Designing an antibody Fv against a DUF732 domain-containing protein

The target was a DUF732 domain-containing protein.

Target sequence: MAGAVACSPAPADEPILPREKVDQKAWQTDFERTYPDGTFSFERIYKLIADTCDDSDDELNMQVAIAHDNGTMDNLDGLRMGMRYVCPTRVDRIDAAVKSVNSR

Starting design, numbered sequentially along each chain: VH: QVQLQESGPGLVKPSETLSLTCTVSGGSIKNKFQEWTWIRQSPGKGLEWIGHIYSGGRAYYNPSLKSRLTISIDTSKTQFSLKLSSVTAADTAIYYCVRLQGKSSNDIWGQGTMVTVSS VL: DIQMTQSPSSLSASVGDRVTITCQASQDISNYLNWYQQKPGKAPKLLIYDASKLQTGVPSRFSGSGSGTDFTFTISSLQPEDIATYFCQHRYSNLFAFGGGTKVEIK

This is the structural model for those sequences.
């Protein structure tokens, strides 16, 4: 980093980021680019995503199974996007759930 | 055009379970971020949020009603429902189903159905 | 649990008057507050969202202001068709609650 003061990264010690640490502006930008007909509301969707971040493997598998059975697997992209902003170290759990459901 | 219509009995006896269904027409209820919502309005008390459910099945409830309340969704029938157990006269109200989406500018309200709790 | 205190509960004013209604939240809700109009036998209609943003098709005589805990709704020049009950609603977090309402009548 040219001219960087010793800019140590903060420890990545929270698996689920509290509201004040979430980059809401970046999330809104990605959301509105991906879903031009959708309306982003951080205050309405943060809790949904944080709860999803905290789901057990069984709960995630059930959500993926529901999406598979209903033909709504593209709804999982919205969850992945939210998890990248709220619990970035846990996003791969969705992909693991998809793999688990598809191998049944 | 998305439209919401409440249905269910207009009269429920005390201590029984109030059961209502909202039928959604002219659109899908599969969008992950829409909030399929129940709101009631009693005479003189104004409007009260009951709870809402997302298409994945996750529901959130008003704490004052949570112990008696279940909201469920059936995406294949484009319906979501309310069950409120152990009703009393205090549960007499007009019940609305509402689709909430992000900011309020696209909220869609049903026309409401009156439910009376009486012996 | 966020409670909304709305005042007054009713008011009576002449056509052309400026009308002001207030809501107070029991905690900081930023700008996540809406104003609704309800006419008898109808579902509530959104007028103002995010404290100050006018919904499409709503006349500019309606306005809202405030943030945090104190919010104001104003009709700059009351018209006969504005006879209704007005409600505030917070949307902070994934919960919401309504104020008790203000019935507006013409003198």
């Amino acid at each position: 980093m040219a001219g960087a003061v010793a800019c140590s990264p903060a420890p990545a010690d929270e698996p689920i980021l509290p509201r004040e640490k979430v980059d809401q502006k970046a999330w809104q930008t990605d959301f509105e680019r991906t879903y031009p007909d959708g309306t982003f509301s951080f205050e309405r969707i943060y809790k949904l995503i944080a709860d999803t971040c905290d789901d057990s493997d069984d709960e995630l598998n059930m959500q993926v199974a529901i999406a598979h059975d209903n033909g709504t697997m593209d709804n999982l992209d919205g969850l992945r996007m939210g998890m990248r902003y709220v619990c970035p170290t846990r996003v791969d759990r969705i992909d693991a759930a998809v793999k688990s459901v598809n191998s049944r | 055009q998305v439209q919401l219509q409440e249905s269910g009995p207009g009269l429920v006896k005390p201590s029984e379970t109030l059961s209502l269904t909202c039928t959604v027409s002219g659109g899908s209820i599969k969008n992950k971020f829409q909030e399929w919502t129940w709101i009631r309005q009693s005479p003189g008390k104004g409007l009260e949020w009951i709870g809402h459910i997302y298409s994945g099945g996750r529901a959130y409830y008003n704490p004052s009603l949570k112990s008696r309340l279940t909201i469920s969704i059936d995406t294949s029938k484009t319906q979501f429902s309310l069950k409120l157990s152990s009703v009393t006269a205090a549960d007499t109200a007009i019940y609305y189903c509402v689709r909430l989406q992000g900011k309020s500018s696209n909220d869609i309200w049903g026309q409401g159905t009156m439910v009376t709790v009486s012996s | 649990d966020i409670q909304m205190t709305q005042s007054p509960s009713s008011l009576s004013a002449s056509v052309g008057d400026r009308v002001t209604i207030t809501c107070q939240a029991s905690q900081d809700i930023s700008n996540y507050l809406n104003w609704y109009q309800q006419k008898p036998g109808k579902a509530p209609k959104l007028l103002i969202y995010d404290a100050s943003k006018l919904q499409t098709g709503v006349p500019s005589r309606f306005s809202g202001s405030g943030s945090g805990t104190d919010f104001t709704f104003t009709i700059s020049s009351l018209q006969p068709e504005d006879i209704a009950t007005y409600f505030c609603q917070h949307r902070y977090s994934n919960l919401f609650a309504f104020g008790g309402g203000t019935k507006v009548e013409i003198k």

All structures and outcomes here were predicted rather than measured, and real binding may differ.

Where VH R58Y and VL L95E were made together, predicted affinity fell sharply from that of the starting design. In CDR-H2, R58 had lain against target L48 and D51 and formed a salt bridge with target D55, while the backbone of L95 in CDR-L3 hydrogen-bonded to target R44. Tyrosine cannot supply that salt bridge, but the mutant could not be placed reliably on the target, and neither edit could be blamed alone.

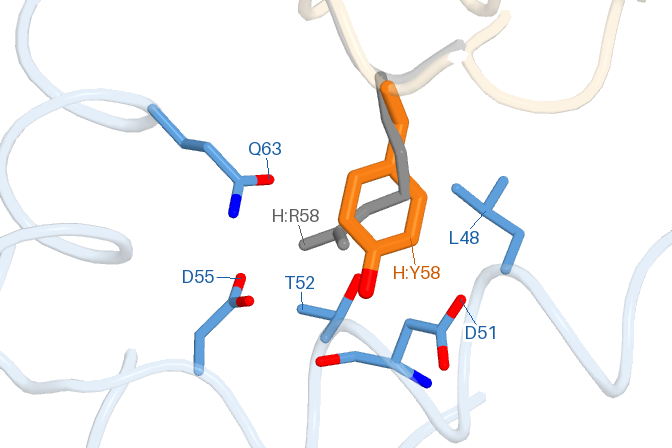
VH R58Y overlaid on the earlier pose, with the old side chain gray, the new one orange and target residues, including L48, D51 and D55, blue. Only one of the repeated predictions is pictured each time, with dashes for its possible hydrogen bonds; the text follows the consensus of the predictions, so the two can differ.

The modelled grip of the VL Y32R mutant on the target loosened. The CDR-L1 tyrosine had rested against target E43. Arginine kept that contact and added a salt bridge, and VH F33 gained contact with target Y35, so the contacts did not explain the loss. An exposed charge pair may barely repay the cost of shedding its water.

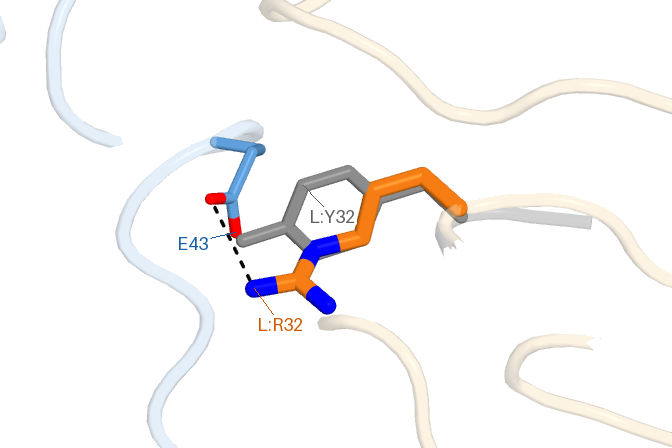
VL Y32R beside target E43.

With VH R58D, the binder's affinity was expected to fall steeply. No dependable pose emerged. Aspartate is short and negative, so it probably both forfeited the salt bridge to target D55 and was repelled by that residue and target D51.

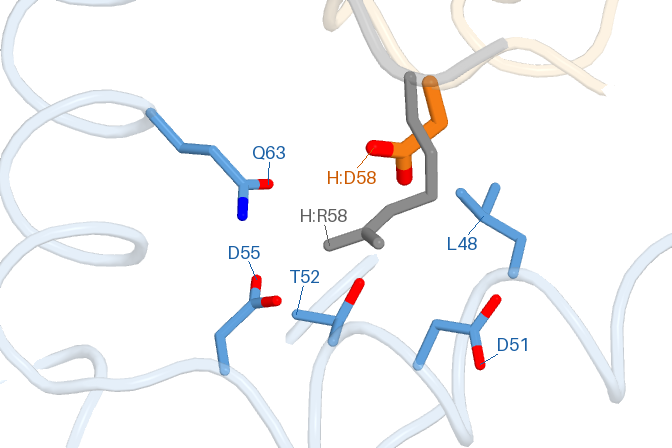
VH R58D overlaid on the earlier pose, near target L48, D51 and D55.

Relative to the running best, still the starting design, VH Y54D with VH S55G greatly weakened the predicted association. In CDR-H2, Y54 had covered target L48 and hydrogen-bonded to the backbone of target R44, whereas S55 only grazed target N75. The mutant's pose was uncertain. Putting a charge beside leucine was a plausible cause, though glycine could also have made the loop too flexible.

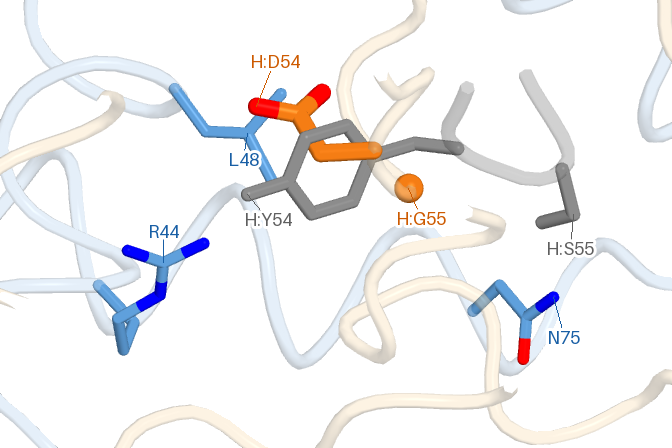
VH Y54D and S55G overlaid on the earlier pose, with target R44, L48 and N75.

The VL R91S edit boosted predicted affinity and gave a new running best. This CDR-L3 arginine had only brushed target E43 and R44, and serine brushed E43 alone. Nearby, VL N94 gained packing against target R44 and a hydrogen bond to its backbone, while VL S93 and L95 lost their backbone bonds to it. VH F33 also reached target Y35. Removing a bulky positive charge near R44 may have let the loop settle more comfortably.

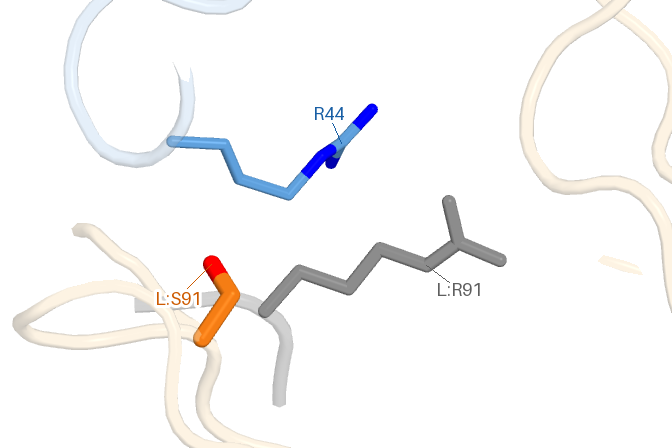
VL R91S near target R44.

Where VH G56L and VH Q101G were made, computed affinity climbed, and both were carried forward. In CDR-H2, G56 had scarcely met target Q63, but leucine packed against target Q63, A67 and L79, apparently covering unused nonpolar surface. In CDR-H3, Q101 had skimmed target T39 and R44, whereas glycine formed a backbone hydrogen bond to R44. Either edit, or both, could have produced the gain.

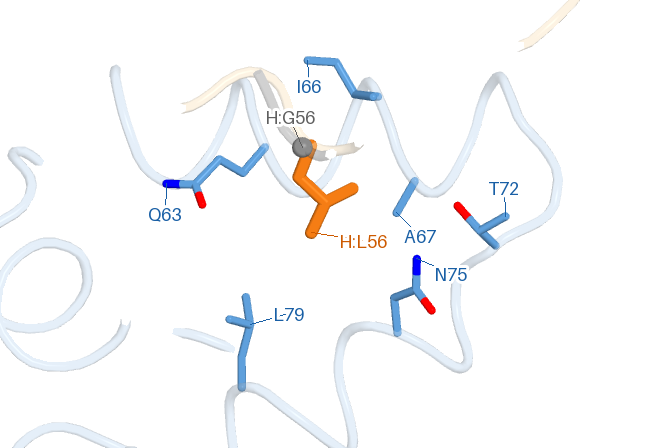
VH G56L among target residues including Q63, A67 and L79.

The predicted grip of the VH Y60A mutant loosened drastically. This CDR-H2 tyrosine had lain against target K47 and D51 and hydrogen-bonded to D51. No convincing pose remained, probably because alanine has neither the reach nor a polar group to engage the aspartate.

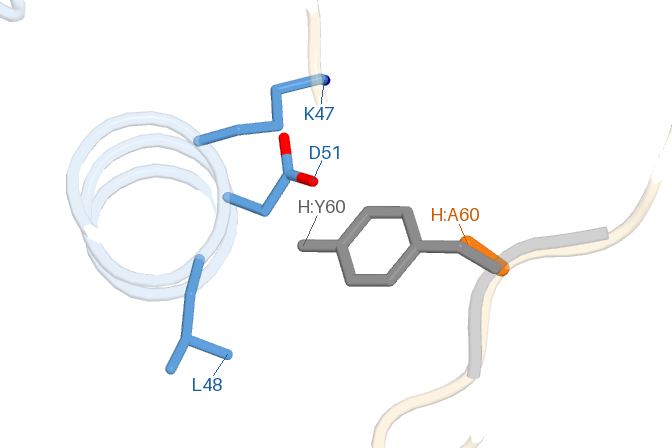
VH Y60A overlaid on the earlier pose, with target K47, L48 and D51.

With VL S93A, affinity was expected to hold roughly steady. The CDR-L3 serine had made a backbone hydrogen bond to target E43, while alanine only lightly touched target R19, E43 and K47. Neither that bond nor the hydroxyl seemed essential, but the edit brought no clear gain and was not kept.

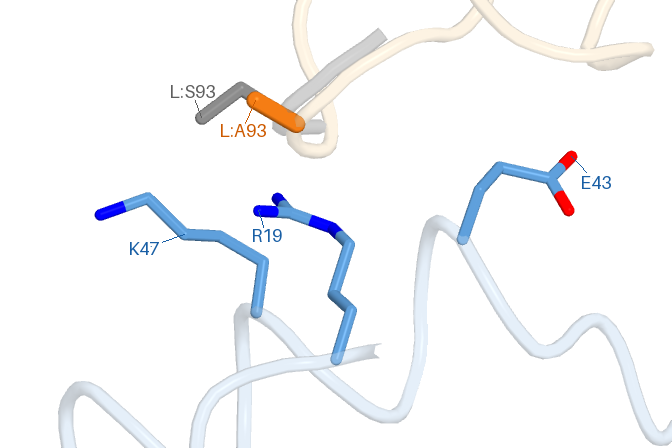
VL S93A with target R19, E43 and K47.

Relative to the running best, VH G102E with VH S105D weakened the modelled association. Both CDR-H3 residues had been in faint contact with target T39. E102 packed against target S41 and R44 and formed a salt bridge with R44, while D105 made no lasting contact. VH S55 gained a hydrogen bond to target N75 and VH Y60 met target L48, but VH F33 lost target Y35 and VH L56 lost target Q63. The new charge pair may have come at the expense of fit elsewhere.

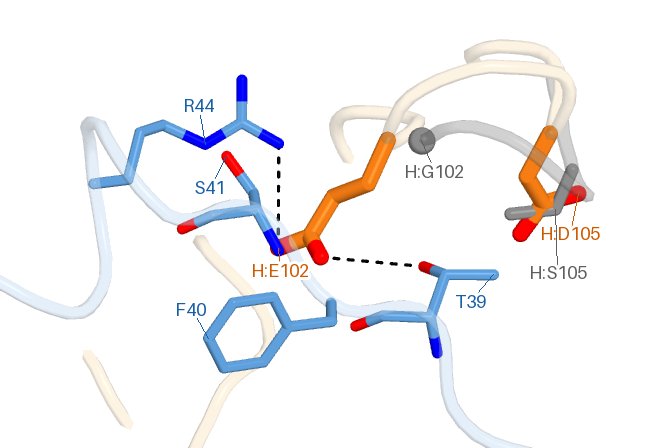
VH G102E and S105D with target T39, F40, S41 and R44.

The VH R58T edit severely compromised predicted affinity. Threonine still touched target L48 but reached neither D51 nor D55. VH Y60 gained contact with L48, yet VH F33 lost target Y35, VH L56 lost target Q63, and framework residue VH T75 lost a hydrogen bond to target N70. Since even a neutral replacement fared badly, arginine's length and positive charge both seemed valuable.

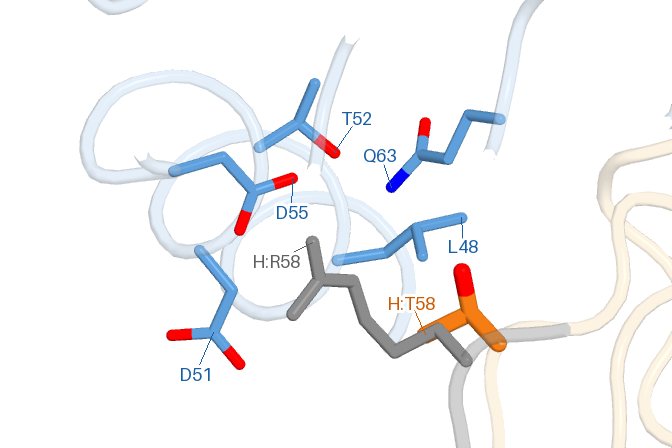
VH R58T with target residues including L48, D51 and D55.

Where VH K32V was made, predicted affinity rose, and this mutant became the running best. The CDR-H1 lysine had lain against target N75 and L79, whereas valine sat against target N75 and G78. VH N31 gained contact with target Y35, VH F33 reached target I49, and VH S105 hydrogen-bonded to target T39. An uncharged, branched side chain probably suited this helical surface, where lysine had found no acidic partner.

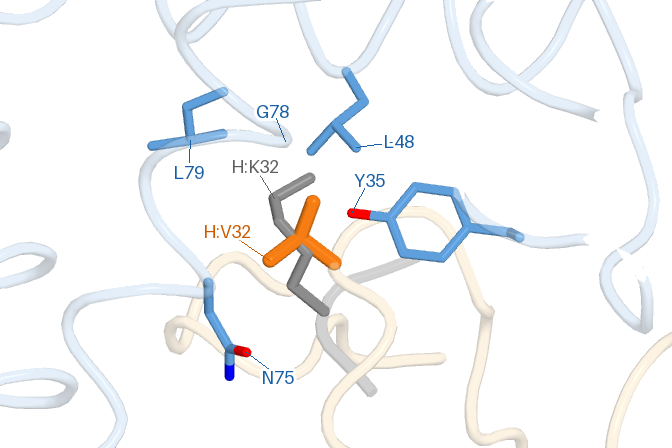
VH K32V with target residues including N75, G78 and L79.

The computed grip of the VL F96G mutant loosened. The CDR-L3 phenylalanine had packed against target R44, and glycine kept no stable contact. Although VH L56 picked up target N75, the hydrogen bonds from VH G101 to target R44 and from VH S105 to target T39 disappeared. Aromatic rings pair well with arginine, and this one may have held R44 in position for its other partners.

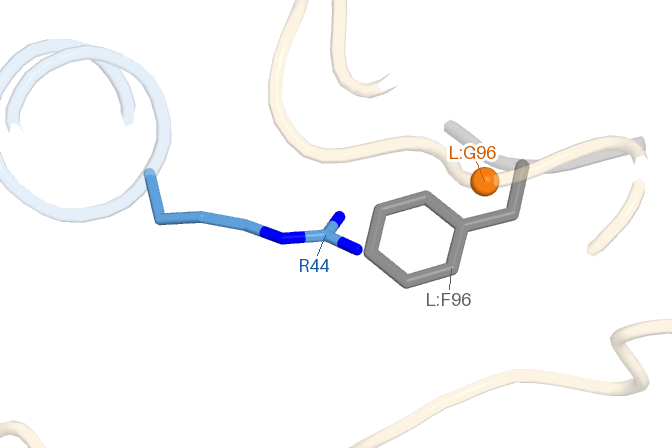
VL F96G beside target R44.

With VH Y54D and VH L56W, affinity was expected to drop heavily. Y54 had covered target L48, and L56 had fitted against target Q63, A67 and L79. The mutant's placement was unreliable. This second large loss involving Y54D cast suspicion on the aspartate, but it was never tested alone, and tryptophan might also have been too bulky.

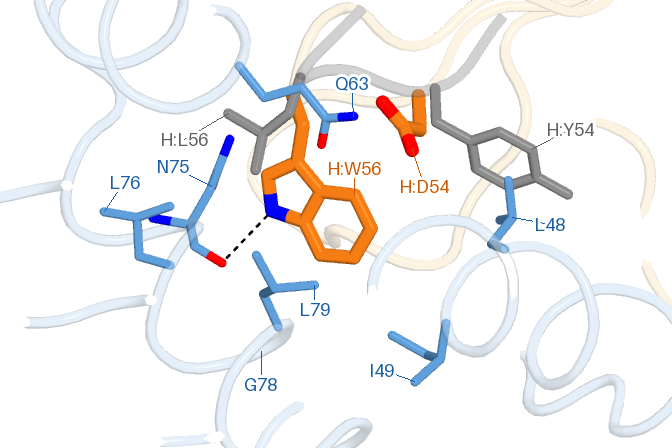
VH L56W and Y54D with target residues including L48, Q63 and L79.

Relative to the running best, VL N94K weakened the predicted association. Asparagine had hydrogen-bonded to the backbone of target R44 and packed against target R44 and K47. Lysine exchanged all this for a salt bridge with target D51. VL Y92 gained contact with target E43, but VH Y60 lost target K47 and VH G101 lost its bond to R44. A short, neutral amide seemed the better fit beside two basic residues.

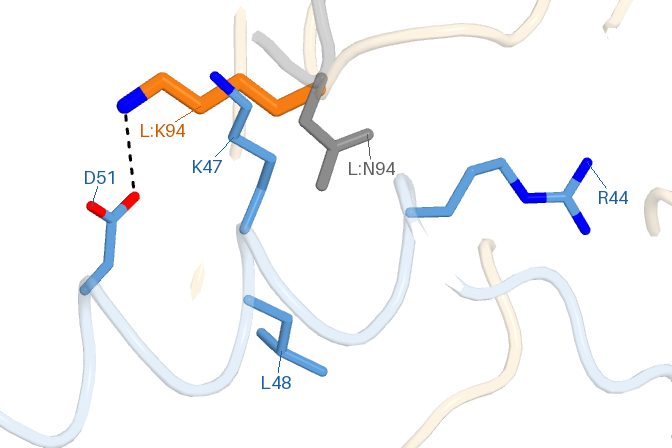
VL N94K with target R44, K47, L48 and D51.

Together, VH R58V and VL F96Q greatly compromised computed affinity. They removed the arginine that spanned target L48, D51 and D55 and the ring that lay against target R44, and no trustworthy pose was found. Each position had already suffered from a single edit, so both may have contributed.

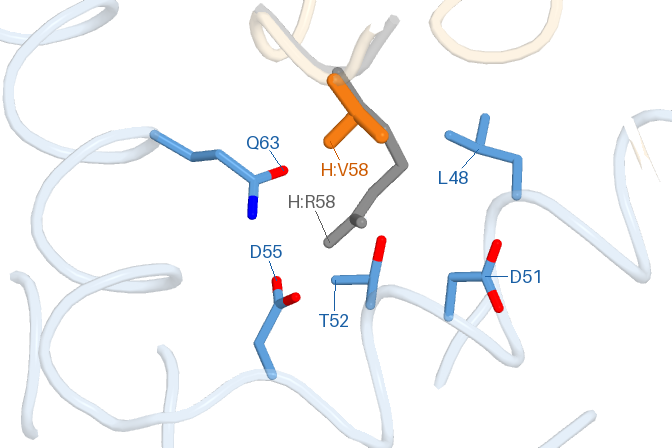
VH R58V overlaid on the earlier pose, near target L48, D51 and D55.

Where VH V32I and VH S105D were made, predicted affinity was largely preserved, and neither was kept. Isoleucine retained valine's contacts with target N75 and G78 and added target L79. Aspartate lost serine's hydrogen bond to target T39. Both edits may have been harmless, or a small gain may have offset a small loss.

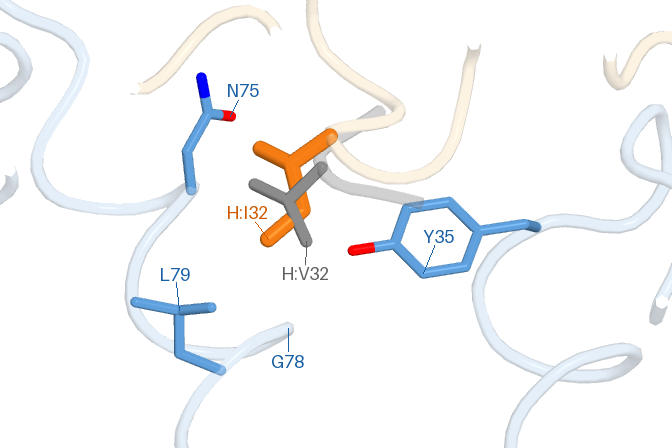
VH V32I with target Y35, N75, G78 and L79.

The modelled grip of the VH Y60K mutant neither tightened nor loosened appreciably, so tyrosine stayed. Lysine replaced the hydrogen bond to target D51 with a salt bridge and gave up contact with target K47. VH E35 and VL F96 also stopped packing against target R44, and VH R58 against target L48. Set beside the alanine result, this suggested that engaging D51 mattered more than having a ring.

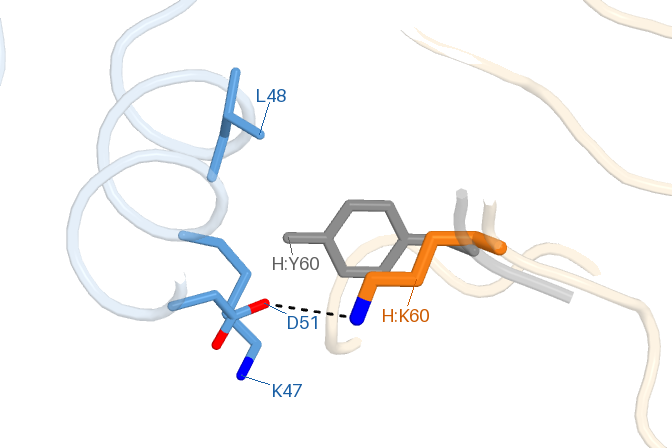
VH Y60K with target K47, L48 and D51.

With VH Y54F, affinity was expected to fall. Both rings packed against target L48, so the contacts did not explain the difference. The missing hydroxyl may have had a polar role, as Y54 had hydrogen-bonded to the backbone of target R44 in the starting design, although that bond was not evident in the running best.

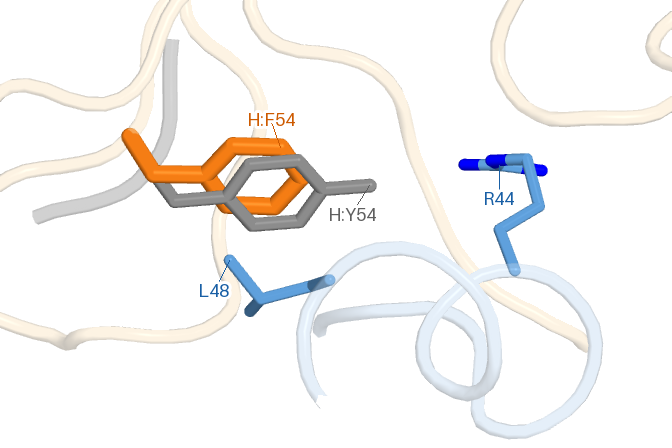
VH Y54F with target R44 and L48.

The best design overall carried VH K32V, G56L and Q101G with VL R91S. It was predicted to bind far better than the starting design, with a confidently modelled interface.

Final design: VH: QVQLQESGPGLVKPSETLSLTCTVSGGSIKNVFQEWTWIRQSPGKGLEWIGHIYSLGRAYYNPSLKSRLTISIDTSKTQFSLKLSSVTAADTAIYYCVRLGGKSSNDIWGQGTMVTVSS VL: DIQMTQSPSSLSASVGDRVTITCQASQDISNYLNWYQQKPGKAPKLLIYDASKLQTGVPSRFSGSGSGTDFTFTISSLQPEDIATYFCQHSYSNLFAFGGGTKVEIK

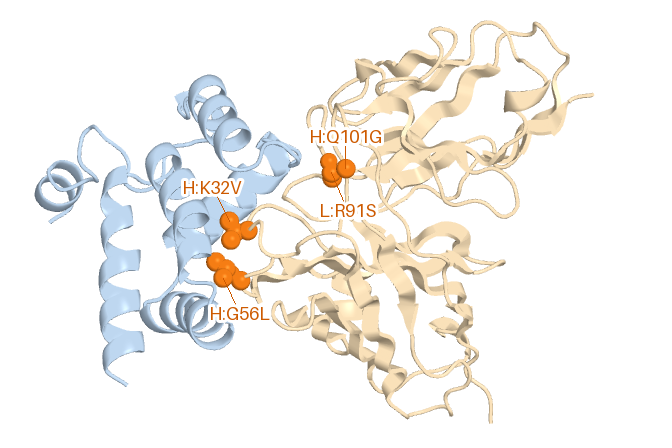
The final complex, with the target pale blue, the binder pale orange and side chains that differ from the start as orange spheres.

Against this target, the predictions favored anchoring CDR-H2 on target L48, D51 and D55. That meant arginine at VH 58, tyrosine at VH 54, and a side chain able to bond with D51 at VH 60, either tyrosine or lysine. They also favored nonpolar packing nearby, with valine or perhaps isoleucine at VH 32, and leucine at VH 56, which was only introduced alongside Q101G. VH F33, never edited, made broad contact with target W27, F31, Y35, I45, L48, I49 and G78.

Target R44 was the other focus. The favored arrangement surrounded it with a salt bridge from the unedited VH E35, the backbone of VH G101, the amide of VL N94 and the ring of VL F96, with serine preferred to arginine at VL 91 and tyrosine to arginine at VL 32. The predictions argued against shortening VH R58, stripping VH Y60 or VL F96 to a minimal side chain, and removing the hydroxyl of VH Y54. They also discouraged adding charges merely to make salt bridges, since no mutant that gained one improved on the running best.